Nanobody edits against a RelE/ParE family toxin

The target is a RelE/ParE family toxin, or possibly one domain of it, from a Dyadobacter type II toxin-antitoxin system. The site spans an N-terminal strand and neighboring helices.

Target: MALYNILLLKTAEIELNESYEWYEKQKVGLGNNFIGAISSCLSSIAGNPYKYSKRYGYELRFAPVLVFPFIIAYRAIKDDRVIHIVSIFHTSRNPKKFFS

Starting nanobody: EVQLQASGGGLVQPGGSLRLSCAASGIFNLLESVSWYRQAPGKQREVVATINFDGSTNYQDSVEGRFTISRDMAKNTVYLQMNSLKPEDTAVYFCNAKDRVNKGVEYWGQGTQVTVSS

Computed backbone of the complex, before any changes:
Amino acid sequence: MALYNILLLKTAEIELNESYEWYEKQKVGLGNNFIGAISSCLSSIAGNPYKYSKRYGYELRFAPVLVFPFIIAYRAIKDDRVIHIVSIFHTSRNPKKFFS
Amino acid sequence: EVQLQASGGGLVQPGGSLRLSCAASGIFNLLESVSWYRQAPGKQREVVATINFDGSTNYQDSVEGRFTISRDMAKNTVYLQMNSLKPEDTAVYFCNAKDRVNKGVEYWGQGTQVTVSS
Repeated sequence: MALYNILLLKTAEIELNESYEWYEKQKVGLGNNFIGAISSCLSSIAGNPYKYSKRYGYELRFAPVLVFPFIIAYRAIKDDRVIHIVSIFHTSRNPKKFFS
Repeated sequence: EVQLQASGGGLVQPGGSLRLSCAASGIFNLLESVSWYRQAPGKQREVVATINFDGSTNYQDSVEGRFTISRDMAKNTVYLQMNSLKPEDTAVYFCNAKDRVNKGVEYWGQGTQVTVSS
């Protein structure tokens, strides 16, 4: 049984906090609901890091977030048993940004 | 990457008040809970108050009604408002956070000294 730790990279950290604030401005408590959905998705990734296929030839995997229109882009680093969360982004955004 | 910085300690007379702050860097929104602990000289560290992700709170019996834990999500800070302080509240106070996603992982801040004496 492999126990993977989640590490948000700086970009994902910033995106998470910005999205939280945006939802909380729309309705008090909605930001907390958003964080709950993100946390559930991250826990799912930690429990099964290879559930989602690699895309774009760069070792990235993409997990959809339930309820909220967000995707988590991540890499599983097997040797360190760590998952790098590269981005947490709205589904309307273009994923090509991960190649620059 | 979560780092906790506790502050706000000092010397105060019995009956006085202090507010402790625990500022978190990193992913404050992904913490399961933040707790204040205290440790008096020669004694074991004990939990004083906890605020959970859902906003619910728990207090040690000896401080309930006198201490209030709260948080400011915009500032990534948890506060402990300490009123009606007594000499037995004298201790080093520490903040602790439990990681919500990485189970079993905890973070500890540096302590801040609270001294209640005449």

Numbering is sequential along each chain, without an antibody scheme. All structures and outcomes here were computed, not measured at the bench.

Initially, the binder's CDR1 placed I27, N29 and L30 against target side chains including L8, L16, Y20 and I35. In CDR3, R100 touched target S39, V101 sat against target I6, S39 and L42, and N102 hydrogen-bonded to the target's I6 backbone. Edits always refer to the binder, and each design was built on and compared with the best design so far.

G26→D + N29→K + F53→H was predicted to enhance affinity and was kept. D26 formed a salt bridge with target K10, though near the like-charged E13. K29 preserved the hydrogen bond to target N17 and the packing on Y20 and I35, while H53 lost phenylalanine's contacts with target N32 and I35. The salt bridge may have helped, but wasn't isolated.

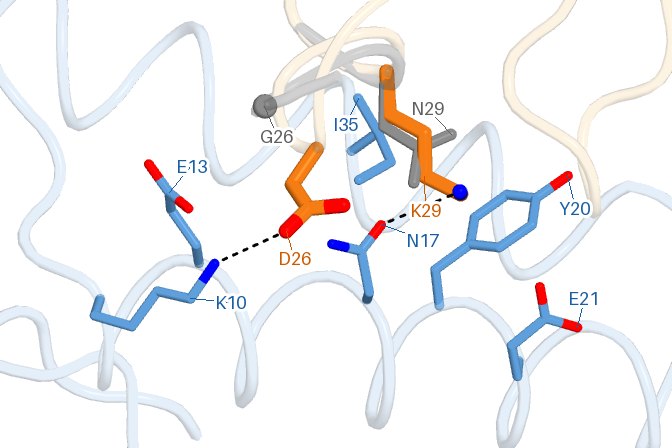
N29→K and G26→D (old side chains gray, new orange) with target K10, E13, N17, Y20 and I35 (blue). Throughout, dashed lines are the polar contacts of just the one model drawn; the text follows the consensus of the predictions, so the two can differ.

The predicted effect of L30→V + R100→D on binding was a large reduction, with no reliable docking. Valine may be too short for leucine's place against target L8, L16 and L42, and aspartate reversed the charge beside target S39.

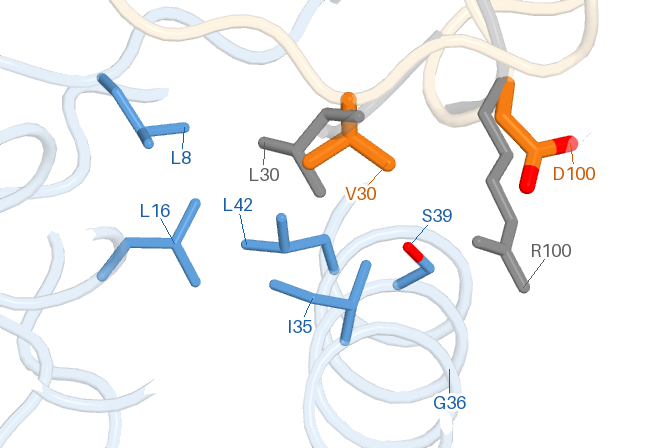
L30→V and R100→D overlaid on the earlier pose, with target L8, L16, S39 and L42.

D26→N + I27→V + N102→Y sent predicted binding down. N26 lost the salt bridge to target K10, and V27 rested on target E13. Y102 kept the bond to the target's I6 backbone and added one to Y4, but V101 lost target I6. New bonds from H53 and R100 to target N32 apparently didn't compensate.

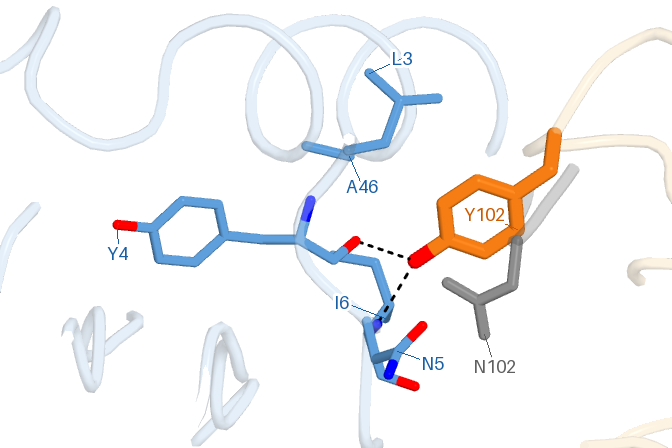
N102→Y with target L3, Y4, I6 and A46.

Under D26→F + K29→H + R100→P, the modelled interface became much weaker and its placement uncertain. Phenylalanine cannot pair with target K10, histidine lacks lysine's reach along target Y20 and I35, and proline may have distorted CDR3.

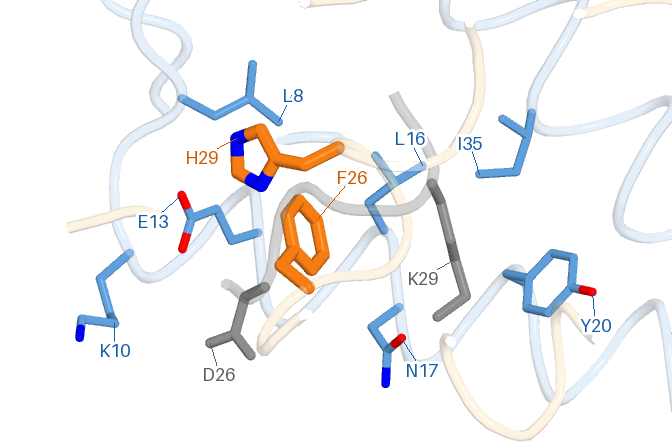
D26→F and K29→H with target K10, N17, Y20 and I35.

D26→L + L30→F + R100→K gave a far poorer predicted binder, without a dependable pose. Lysine conserved the charge beside target S39, but the salt bridge partner was gone, and phenylalanine may have crowded target L8, L16 and L42.

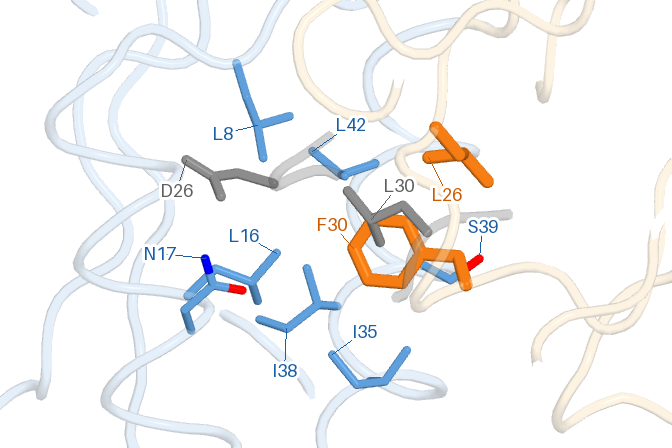
L30→F and D26→L with target L8, L16 and L42.

K29→L + R100→F was predicted to reduce affinity sharply, leaving the docking unresolved. Neither new side chain can hydrogen-bond, which plausibly mattered beside the target's polar N17 and S39.

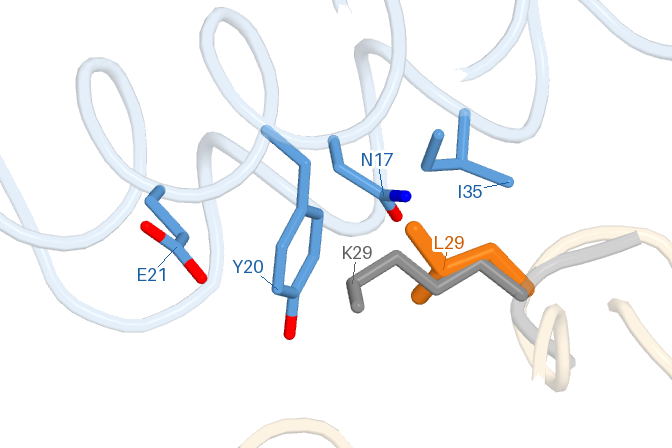
K29→L with target N17, Y20 and I35.

For I27→G + R100→K + N102→L, the computed effect was a steep drop in binding, and no convincing complex emerged. I27 had only grazed target E13, so likelier causes were the shorter side chain at 100 or the lost amide beside the target's strand.

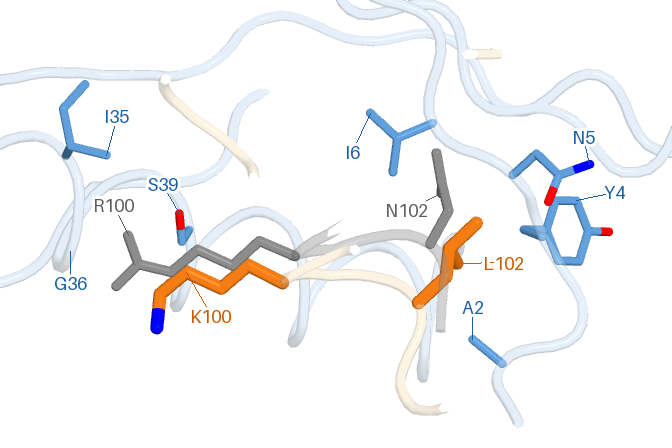
N102→L and R100→K with target N5, I6 and S39.

With L30→S + R100→E + V101→Q, predicted binding fell heavily and the pose became unreliable. Besides reversing the charge at 100, this put polar groups where L30 and V101 had covered target L8, L16, I6 and L42, probably a poor exchange on that hydrophobic surface.

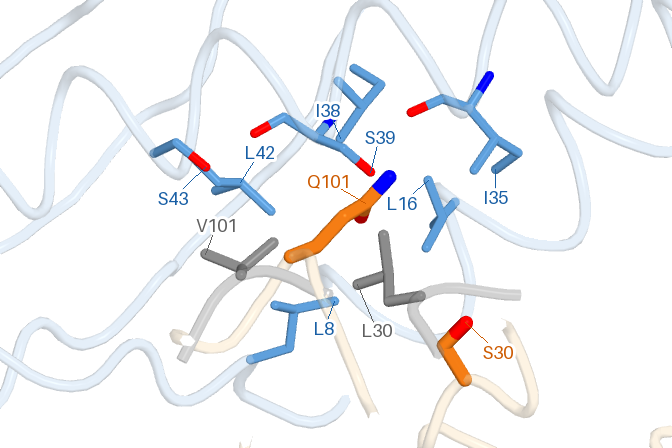
L30→S and V101→Q overlaid on the earlier pose, with target L8, L16, S39 and L42.

Under D26→L + I27→S + N102→S, the predicted interface was far weaker, with no trustworthy geometry. Leucine could not pair with target K10, and serine may have been too short to reproduce N102's fit against target N5 and I6.

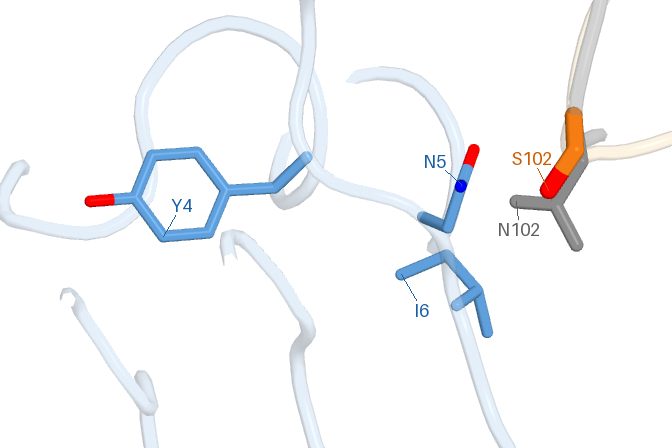
N102→S overlaid on the earlier pose, with target Y4, N5 and I6.

D26→Y + K29→N + L30→I made a much poorer binder in the prediction, which settled on no clear pose. Asparagine at 29 had bonded to target N17 originally, so suspicion falls more on the bulky Y26 or on isoleucine's different branching against target L8, L16 and L42.

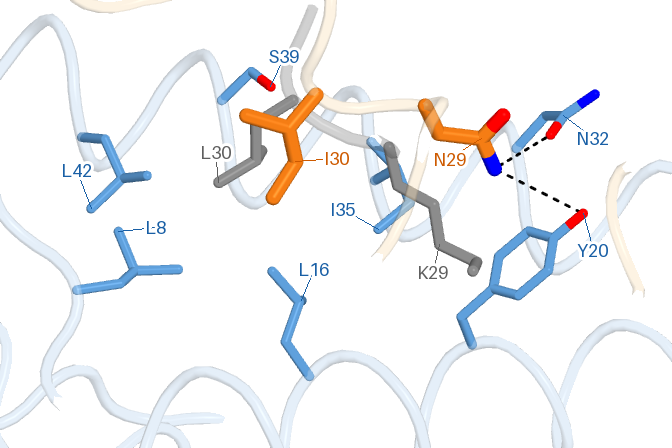
L30→I and K29→N with target L8, L16, Y20, I35 and L42.

D26→I + L30→E + R100→F was expected to cut affinity severely, and its docking was uncertain. Burying glutamate among target L8, L16 and L42 would be costly, though the charges removed at 26 and 100 could also have mattered.

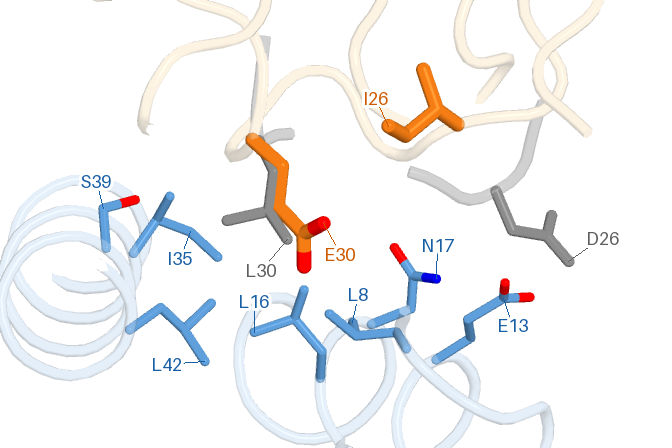
L30→E and D26→I overlaid on the earlier pose, with target L8, E13, L16 and L42.

The modelled effect of K29→Y + L30→D + N102→G was a major loss of binding, with no credible placement. Again an acid replaced the leucine facing the target's hydrophobic patch, while glycine removed the side chain lying against target N5 and I6.

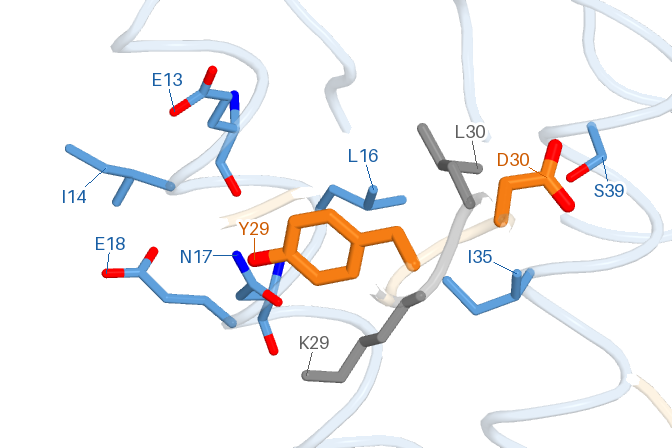
L30→D and K29→Y overlaid on the earlier pose, with target L16, N17 and I35.

K29→L + N102→G + G104→D took predicted binding far down and left the pose in doubt. The side chains that had engaged target N17 and the I6 backbone were both gone. G104 had no lasting target contact, so any effect there may have involved loop shape.

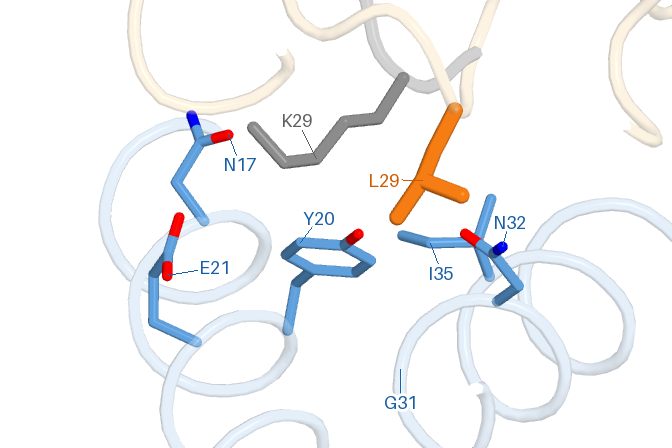
K29→L overlaid on the earlier pose, with target N17, Y20 and I35.

Under D26→G + I27→R, the predicted interface became stronger, and this became the best design so far. Glycine gave up the salt bridge to target K10 but also removed the repulsion with target E13. Where isoleucine had only brushed E13, the longer arginine hydrogen-bonded to the target's I6 backbone. Either edit could have contributed, and the salt bridge was evidently dispensable.

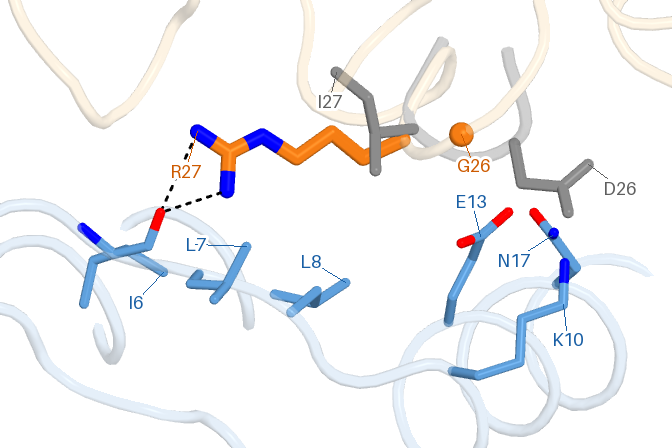
D26→G and I27→R with target I6, K10 and E13.

R27→F + K29→N + V101→N produced a far poorer predicted binder. F27 traded the bond to the target's I6 backbone for packing on L16, N17 and I35. N29 stayed on target Y20 and I35 but missed N17. N101 bonded to target S39 and S43 while losing I6, suggesting that those polar contacts could not offset the losses along the strand.

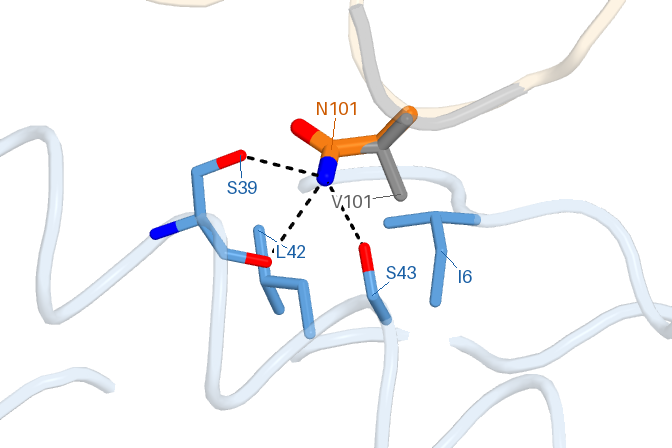
V101→N with target I6, S39, L42 and S43.

G26→D + D54→R + N58→K was predicted to raise affinity and was carried forward. D26 now rested against target E13, which glycine had only grazed, and R27 gained a backbone hydrogen bond with E13. CDR2 positions 54 and 58 made no persistent target contact before or after, so contacts don't explain any benefit from their added positive charge.

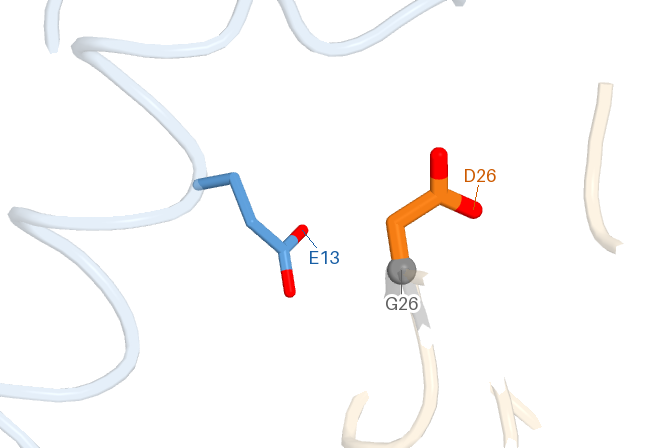
G26→D with target E13.

The predicted effect of R27→N + R100→I + N102→S was a large fall in binding, with no reliable pose. The shorter side chains at 27 and 102 may have failed to reach the target's I6 backbone, and isoleucine could not make the hydrogen bond R100 now had with target S39.

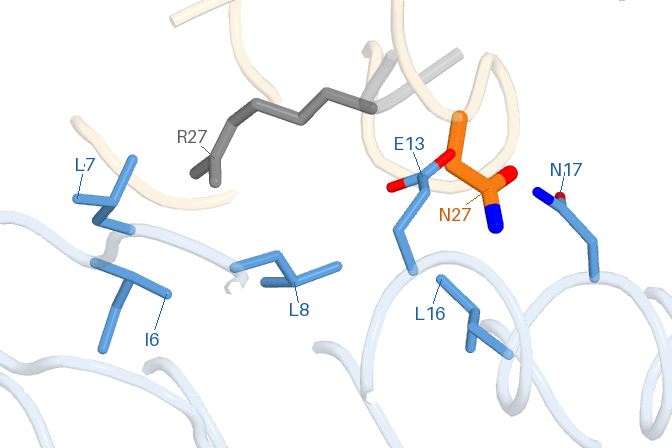
R27→N overlaid on the earlier pose, with target I6, L8 and E13.

With R27→M + V101→Y, computed binding was far down. M27 touched target E13 but lost arginine's hydrogen bonds to it and to I6, and D26 sat near E13's like charge. Y101 still touched target I6 and L42 and bonded to the S39 backbone, but its bulk may explain why neighboring N102 stopped packing on I6.

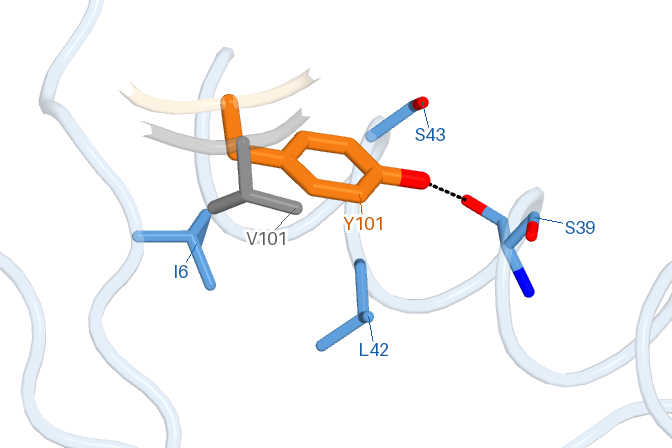
V101→Y with target I6, S39, L42 and S43, the old binder overlaid on the new pose.

The best design overall carried G26→D + I27→R + N29→K + F53→H + D54→R + N58→K. It was predicted to bind far better than the start, with a confidently modelled interface.

Final nanobody: EVQLQASGGGLVQPGGSLRLSCAASDRFKLLESVSWYRQAPGKQREVVATINHRGSTKYQDSVEGRFTISRDMAKNTVYLQMNSLKPEDTAVYFCNAKDRVNKGVEYWGQGTQVTVSS

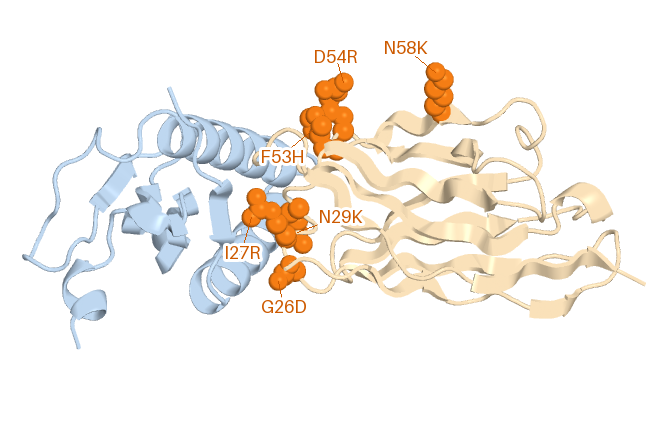
The final complex, with the target pale blue, the binder pale orange and side chains differing from the start as orange spheres.

The predictions favor a binder that covers this target's hydrophobic patch with aliphatic side chains and hydrogen-bonds around its rim. That means binder L30 against target L8, L16 and L42, and a compact V101 against target I6 and L42. Binder R27 and N102 engage the target's I6 backbone, R100 bonds to target S39, and K29 bonds to target N17 while lying along Y20 and I35. Position 26 accommodated glycine or aspartate, and CDR2 needed no direct contact.

The predictions argue against charged, polar or reshaped side chains at 30, polar or bulky ones at 101, and replacing R27, R100 or N102. Even designs containing leucine-to-isoleucine or arginine-to-lysine swaps fared badly, although edits always came in groups, so each positional preference remains an inference.